Editing a nanobody against a tail fiber assembly protein

The target is a tail fiber assembly protein from Atlantibacter hermannii: MKYAIIENGVVTNIVMWDGQVEGEANPFEGLKLIQVNDEQIGIGYTVKKGNFQPPLPSKEQLVTQAMENKQHLIESVSQYVNNKQWPSKLALGRLNNEEKEAFNKWLDYLDELTKIDPSSSPDIEWPKEPQQQ

The starting nanobody, numbered sequentially along its chain, is: QVQLQESGGGLVQAGGSLRLSCTASGRTSRILAMGWFRQAPGKDREFVAAISWYSGSTDNAGSVKGRFTISRDNAKNTVYLQMNSLKPEDTAVYYCAARKSIERRRAEDYDYWGQGTQVTVSS

Folding the sequences together gives this model.
């Protein structure tokens, strides 16, 4: 069984133990143990009134998350634009004025996304998505 | 991959207020927006409101504009729907939903769904 060792409201260790103390001294005597079934609970988690919470993300983790989010947004918008076939239709003169305006708005959005600096986490001002009709 | 858990439904008198919550867990890094749909008996699911995960831009159906406010707490992976000035016609099962795509309002644009929470507004 998986147990979390708790010190000052924080998980400091994870141990596998059968819970038995028969015949031998308790190997964890004096320690606060809480049995955990969730495989995600680990060192650094906090616990309050029996509820486990993950540790706060570090600056480096926030920057990495922002980089991944930026890339995901750019990929998603690029795929959306390509699924509309706007680049090919523009090249062949097949876009009407409303479609050209929409394409420009999404290109402007991509330009703003490209300017995002993930190292500014958590103080990133994400651009607003264009209106869709 | 993503689990959505609603809470906050219940019975309320017309003119009253309720606040719904929806918490996302699992692999949430690809979510672009979260929102709410509702389904009254015998009707199709209808869009209620959505909020962009990154920009915080909101989109509200006309039927709830000015009465419902959607908000988010990204640190908790949670969105909220504050429902004020409730009317009997707001009675429905409310579903939390999340999407990974740019499309916004149709139910088929949403990839993940909660189990639903009943909201009943009595006259």
């Amino acid at each position: 069984m998986k147990y979390a060792i708790i010190e000052n409201g924080v998980v400091t260790n994870i141990v596998m133990w059968d819970g038995q103390v028969e015949g031998e001294a308790n190997p964890f005597e004096g320690l606060k143990l809480i049995q955990v079934n969730d495989e995600q609970i680990g060192i650094g988690y906090t616990v309050k009134k029996g509820n486990f919470q993950p540790p706060l993300p570090s600056k480096e983790q926030l920057v990495t998350q922002a980089m991944e989010n930026k890339q995901h947004l750019i990929e998603s918008v690029s795929q959306y634009v390509n699924n509309k076939q706007w680049p090919s239709k523009l090249a062949l003169g097949r876009l009407n004025n409303e479609e050209k305006e929409a394409f420009n708005k999404w290109l402007d959005y991509l330009d703003e996304l490209t300017k995002i600096d993930p190292s500014s986490s958590p103080d990133i001002e994400w651009p607003k998505e264009p209106q869709q009709q | 991959q993503v689990q959505l858990q609603e809470s906050g439904g219940g019975l309320v008198q017309a003119g009253g207020s309720l606040r719904l919550s929806c918490t996302a867990s699992g692999r949430t890094s690809r979510i672009l927006a979260m929102g709410w749909f509702r389904q009254a008996p015998g009707k199709d699911r209808e869009f209620v409101a959505a909020i962009s995960w990154y920009s915080g831009s909101t989109d509200n159906a006309g039927s709830v504009k000015g009465r419902f406010t959607i908000s988010r707490d990204n640190a908790k992976n949670t969105v909220y729907l504050q429902m004020n000035s409730l009317k009997p016609e707001d009675t429905a099962v409310y579903y939390c939903a999340a999407r990974k795509s740019i499309e916004r309002r149709r139910a088929e644009d949403y990839d993940y769904w909660g189990q639903g929470t009943q909201v009943t507004v009595s006259s």

All structures, and all verdicts on whether an edit helps or harms binding, are computed rather than measured.

The first trial uses the starting design as the template, meaning the best design so far. Once Y54I+I102P is made, the predicted interaction is undermined. In the template, CDR2 residue Y54 hydrogen-bonds to the target's N69 and rests against its L73 and W126, while CDR3 residue I102 nestles among the target's S76, V77, Y80 and W106. The variant has no reliable pose, and either edit could be responsible.

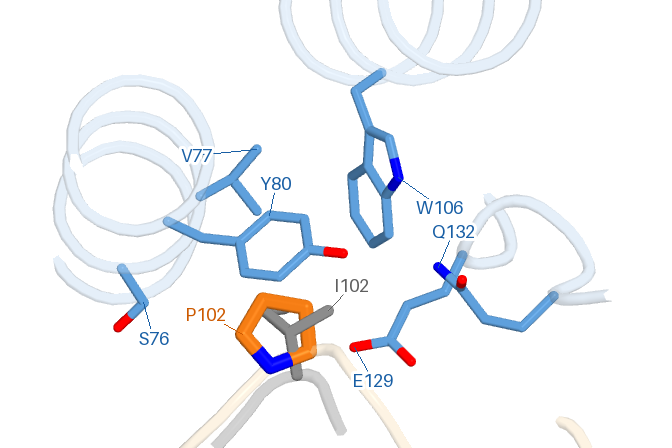
I102P near target residues S76, V77, Y80 and W106, with the old side chain gray, the new one orange and the target's residues blue. In every panel, a dashed line is a polar contact in that particular model; only those that persist from model to model count as bonds in the text.

The R30K+L32F variant, edited in CDR1, is predicted to bind worse and is dropped. The binder's R30 hydrogen-bonds to and lies against the target's H72, and its L32 touches both H72 and L73. Lysine offers fewer hydrogen-bond donors and phenylalanine needs more room, but without a dependable pose neither explanation can be checked.

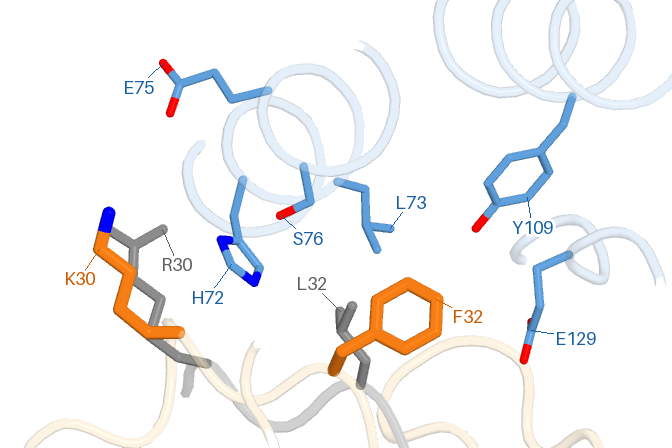
R30K+L32F near target residues H72, L73 and S76.

Against the target, Y54L makes for a better predicted binder and becomes the template. Leucine gives up the hydrogen bond to the target's N69 and the contact with L73, yet still packs against N69 and W126. This suggests that a compact nonpolar fit beside the tryptophan is worth more than the bond.

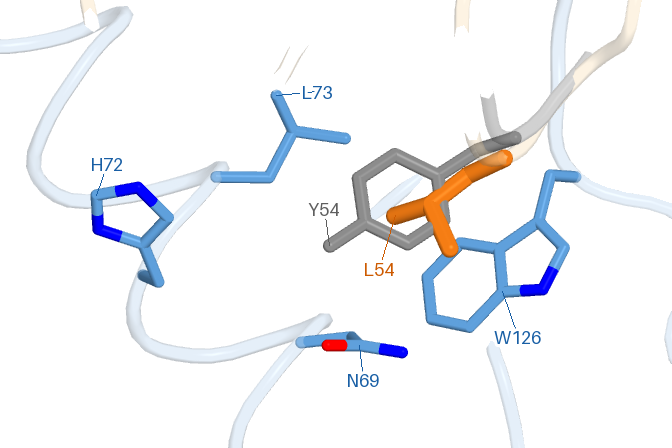
Y54L with target residues N69, L73 and W126.

With R106L in place, the target is predicted to be engaged about as well as by the template, which is retained. Neither side chain at this CDR3 position makes lasting contact with the target, which probably explains why losing the charge matters little.

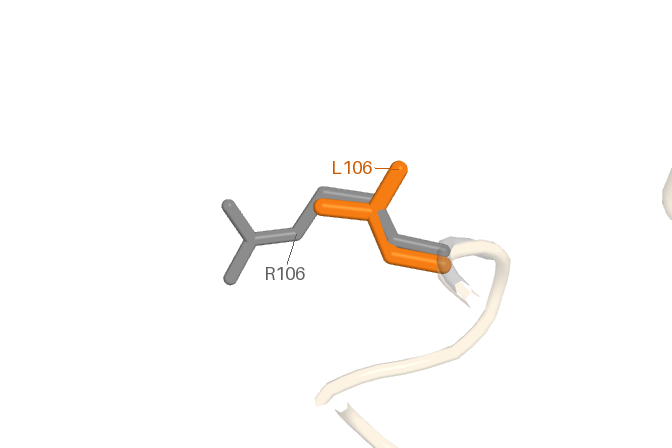
R106L, with no target residue near enough to draw.

Once I31T+R99N+A107V is made, the predicted interaction is strengthened, and all three edits enter the template. None of these CDR1 and CDR3 positions touches the target steadily before or after, and the binder's R104 even loses its packing against the target's Q132. The contacts do not explain the gain, though an effect on loop shape is possible.

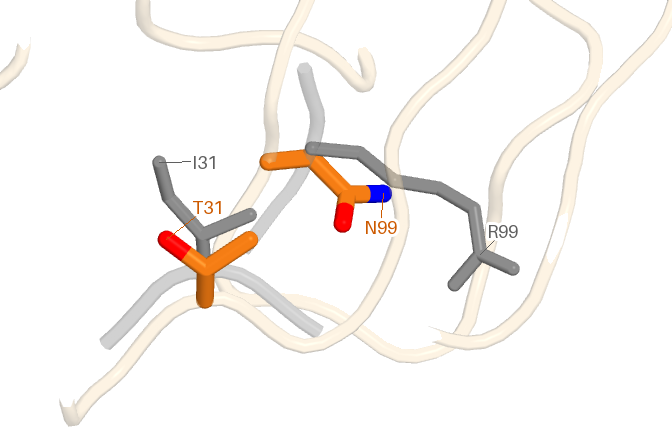
I31T and R99N, with no target residue near enough to draw.

The R104P variant is predicted to bind far worse and is discarded. In CDR3, the arginine only grazes the target's E129 and Q132, and proline just brushes Q132. So little contact is lost that the cause may be the stiffened backbone, or the removal of a positive charge near E129.

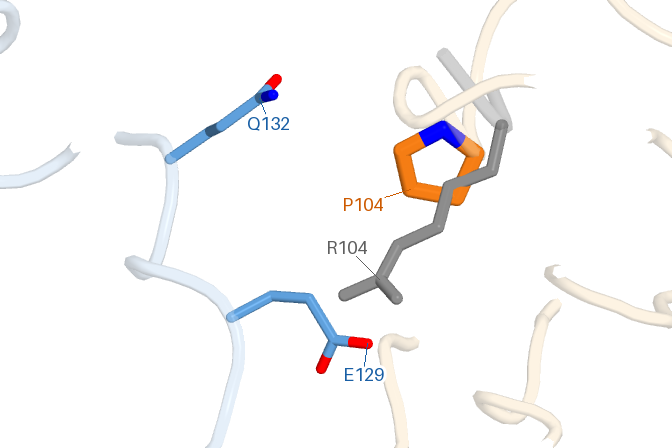
R104P with target residues E129 and Q132.

Against the target, R27K+K100E makes for a better predicted binder, and both edits are carried forward. CDR1 position 27 stays out of steady contact. CDR3 position 100 hydrogen-bonds to the target's H72 through the backbone, so the bond survives the charge reversal. The binder's S29 gains a backbone hydrogen bond to the target's N69, which may help, but neither edit can be credited alone.

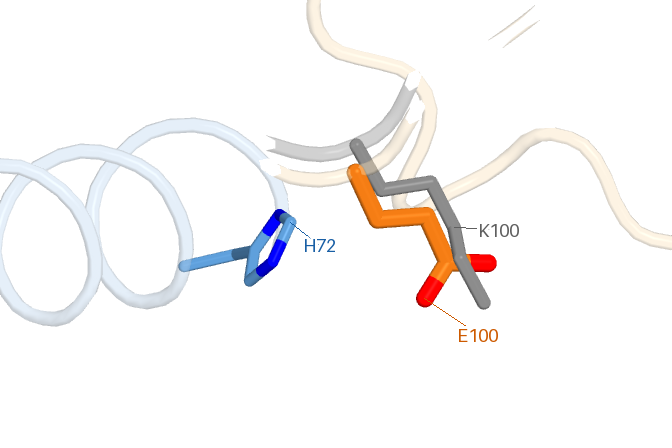
K100E beside target residue H72.

With L54D in place, the target is predicted to be engaged worse than by the template. Aspartate hydrogen-bonds to the target's N69 and still touches W126. However, the binder's S29 loses its bond to N69, and its S55 and S57 lose hydrogen bonds to the target's E129. A carboxylate probably suits neither the tryptophan's nonpolar surface nor the nearby glutamate.

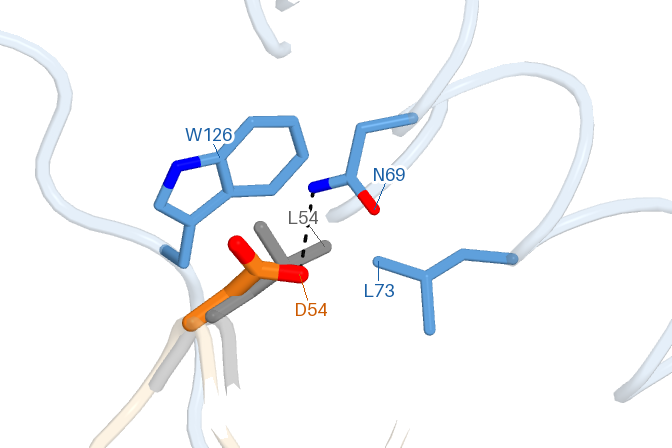
L54D with target residues N69, L73 and W126.

Once L32P+S55R+E100Q is made, the predicted interaction is severely undermined. The edits touch all three binder loops: L32 lies on the target's H72 and L73, S55 fits against W126 and K128 while bonding to E129, and E100 bonds to H72. No credible pose emerges. Proline could distort CDR1, or arginine could crowd the serine's niche.

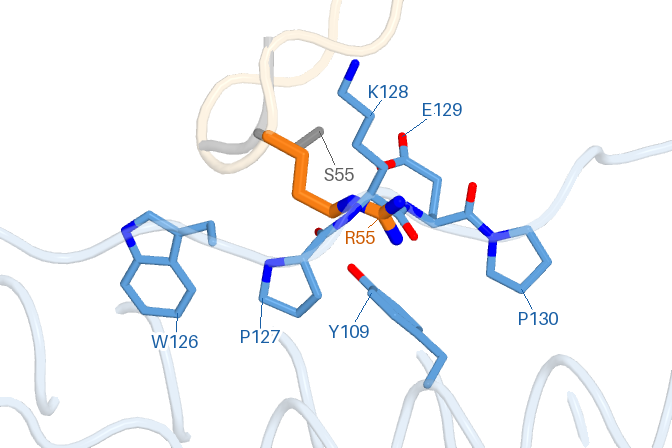
S55R laid onto the earlier design's pose, near target residues W126, K128 and E129.

The R30I+E103Q variant is predicted to bind far worse and is set aside. In the template, R30 lies along the target's H72 and bonds to it through the backbone, while CDR3 residue E103 leans on the target's Y80. Isoleucine has less reach and glutamine lacks the charge, but the variant's placement is too uncertain to show which matters.

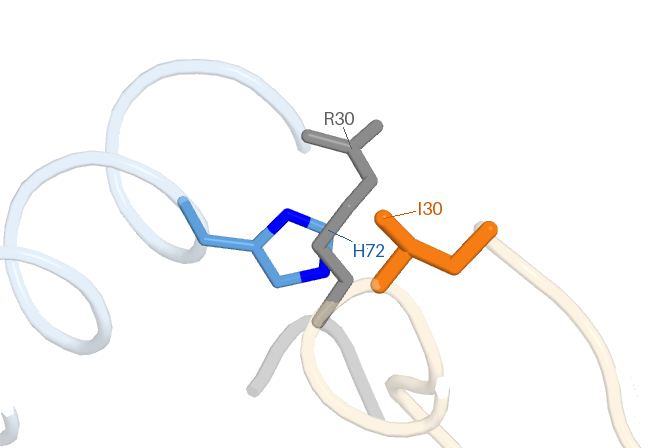
R30I beside target residue H72.

Against the target, S52R+L54Y+E103D makes for a far worse predicted binder. In CDR2, R52 turns a hydrogen bond with the target's E129 into a salt bridge, and Y54 regains its bond to N69, while D103 still meets Y80. Yet the binder's S29 and S55 lose their bonds to N69 and E129, and its S57 leaves the target's K128. The bulkier CDR2 residues may displace their neighbors, and tyrosine has already fared worse than leucine here.

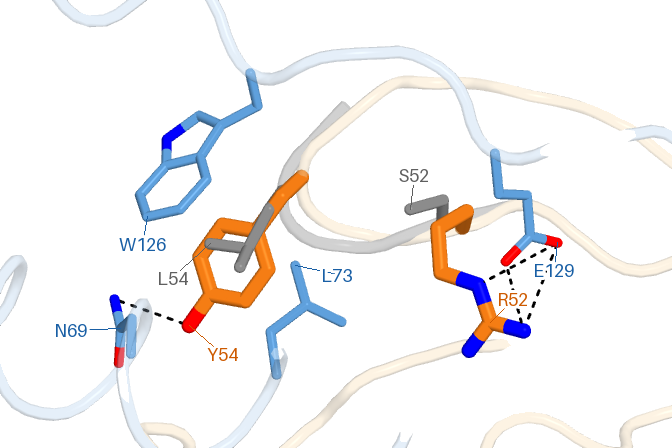
S52R+L54Y with target residues N69, W126 and E129.

With L32D+E100Y in place, the target is predicted to be engaged far worse than by the template. Both positions meet the target's H72, and the variant cannot be placed with confidence. Putting a charge where leucine covered the target's L73 is a plausible cost, although the large tyrosine may contribute.

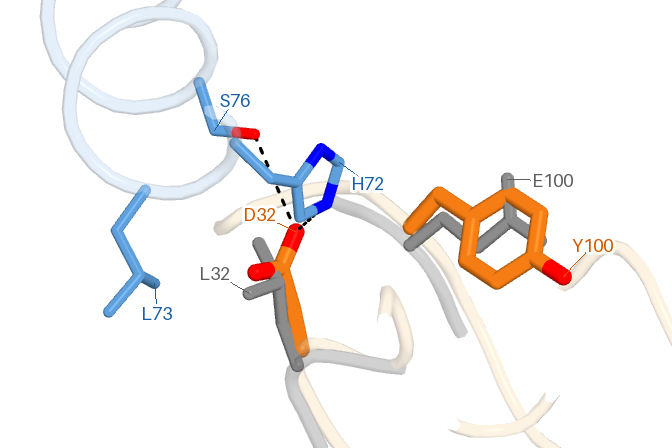
L32D+E100Y near target residues H72, L73 and S76.

Once I102R is made, the predicted interaction is greatly weakened. Isoleucine occupies the largely nonpolar patch formed by the target's S76, V77, Y80 and W106, with a backbone hydrogen bond to Q132. Arginine yields no trustworthy pose, presumably because a long, charged side chain is costly to bury there.

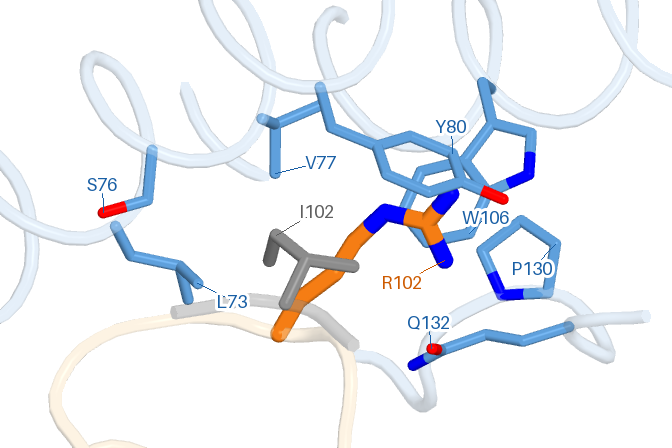
I102R laid onto the earlier design's pose, near target residues V77, Y80 and W106.

The L54I+I102F+E103L variant is predicted to bind far worse and is dropped. I54 and F102 keep the packing partners of the residues they replace, but position 102 loses its bond to the target's Q132, and L103 leaves Y80 for E129 and Q132. The binder's S29 switches from the target's N69 to Q65, and its R30 and E100 lose their backbone bonds to H72. Together, the edits appear to shift the binder along the helix.

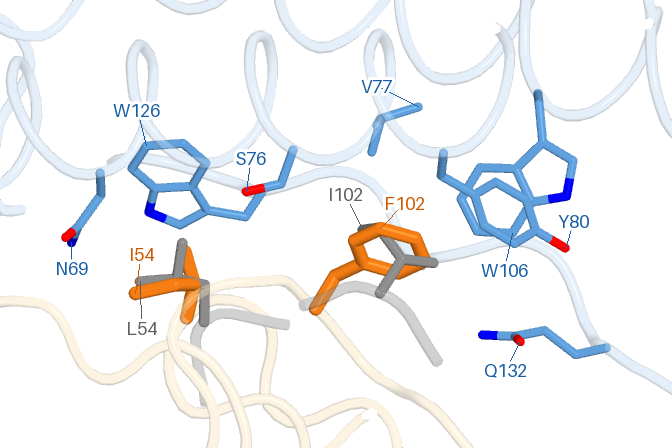
L54I+I102F with target residues N69, Y80, W106 and W126.

Against the target, I102P alone makes for a far worse predicted binder. Proline keeps the contacts with the target's Y80, W106 and Q132 but no longer reaches S76 and V77. The backbone bonds from the binder's S29 to N69 and from its E100 to H72 also disappear. Being nonpolar is apparently not enough without isoleucine's reach and backbone freedom.

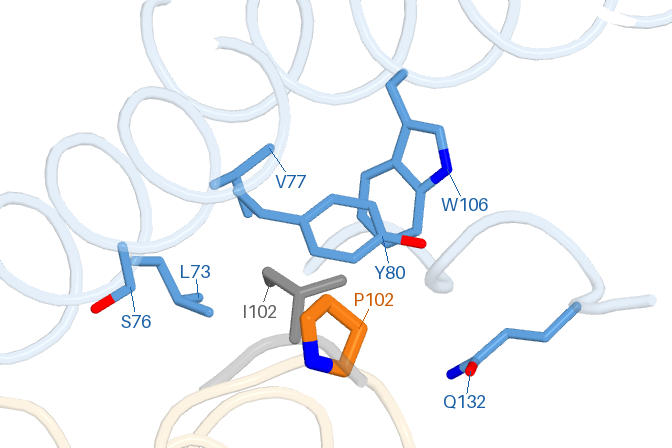
I102P with target residues S76, V77, Y80 and W106.

With L54V+R104K in place, the target is predicted to be engaged worse than by the template. By now R104 forms a salt bridge with the target's E129, which lysine preserves. Valine keeps the contacts with N69 and W126 and adds L73, and the binder's S57 gains a bond to the E129 backbone. But its S55 comes away from W126 and K128, and its S29 loses N69. The shorter valine may reseat CDR2, though lysine cannot be cleared.

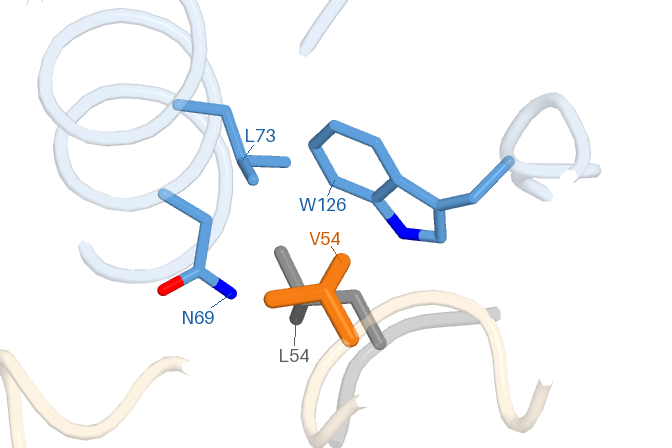
L54V with target residues N69, L73 and W126.

Once E103M is made, the predicted interaction is undermined. Methionine abandons the target's Y80, packs against E129 and makes backbone bonds to E129 and Q132. New contacts form elsewhere, but the binder's S29 trades N69 for Q65, its R30 loses the bond to H72, and its L32 slides from H72 to N69. The shift resembles that of the E103L-containing variant, suggesting that glutamate helps hold the binder in register.

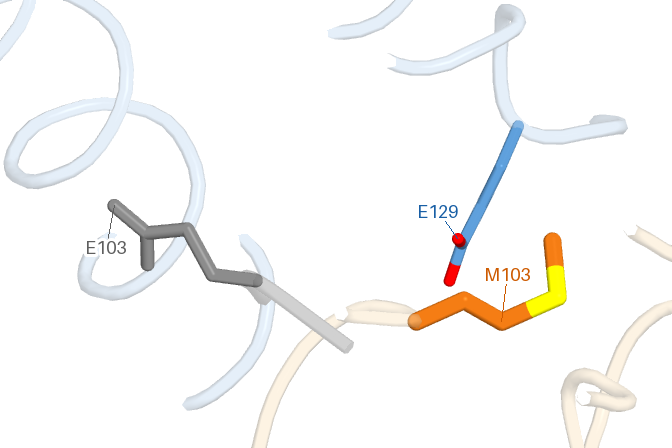
E103M near target residue E129, with the old binder laid onto the new pose.

The R30I+S55N+E100L variant is predicted to bind far worse and is not kept. I30 scarcely reaches the target's H72, although L100 keeps its backbone bond there. N55 exchanges the contacts with W126, K128 and E129 for a hydrogen bond to the target's P127 backbone, and the binder's S52 and S57 also let go of E129. A new backbone bond from I102 to the target's S76 evidently cannot offset losses at two sites.

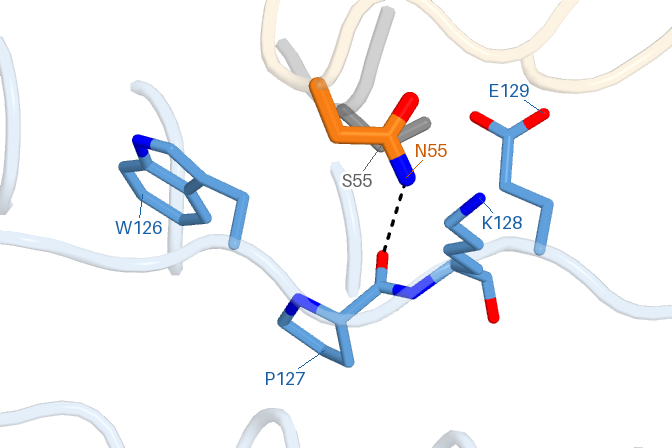
S55N with target residues W126, P127, K128 and E129.

The best design overall carries R27K+I31T+Y54L+R99N+K100E+A107V. It is predicted to bind far better than the starting nanobody, with moderate confidence in the modelled interface. Its sequence is: QVQLQESGGGLVQAGGSLRLSCTASGKTSRTLAMGWFRQAPGKDREFVAAISWLSGSTDNAGSVKGRFTISRDNAKNTVYLQMNSLKPEDTAVYYCAANESIERRRVEDYDYWGQGTQVTVSS

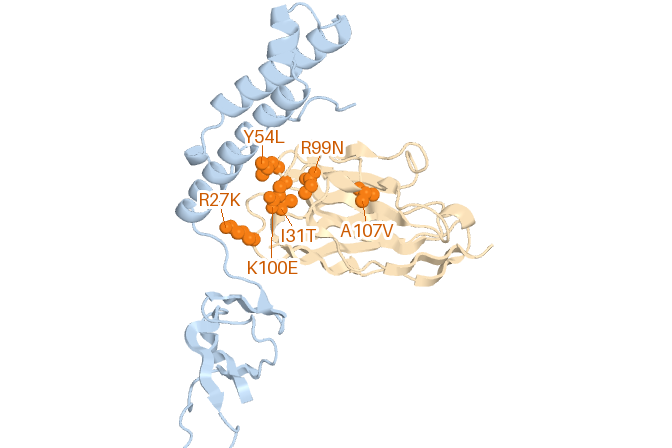
The final complex, with the target pale blue, the binder pale orange and the side chains that differ from the start as orange spheres.

The predictions favor a binder that spans the target's helical face and the loop bearing W126 and E129. Binder position 102 wants a branched, nonpolar isoleucine against V77, Y80 and W106, with glutamate at 103 resting on Y80. Position 54 does best with leucine beside N69 and W126, even though tyrosine and aspartate offer a hydrogen bond.

On evidence mostly from combined edits, the predictions also favor arginine at binder position 30 and leucine at 32 over the target's H72 and L73, with backbone bonds from positions 29, 30 and 100 to N69 and H72. Around the target's E129, they favor small serines at 52, 55 and 57 and arginine at 104. They count against proline at 102 or 104, charge on the nonpolar patches, added bulk among the CDR2 serines, and any new contact that costs the binder its existing hydrogen bonds to H72 or E129.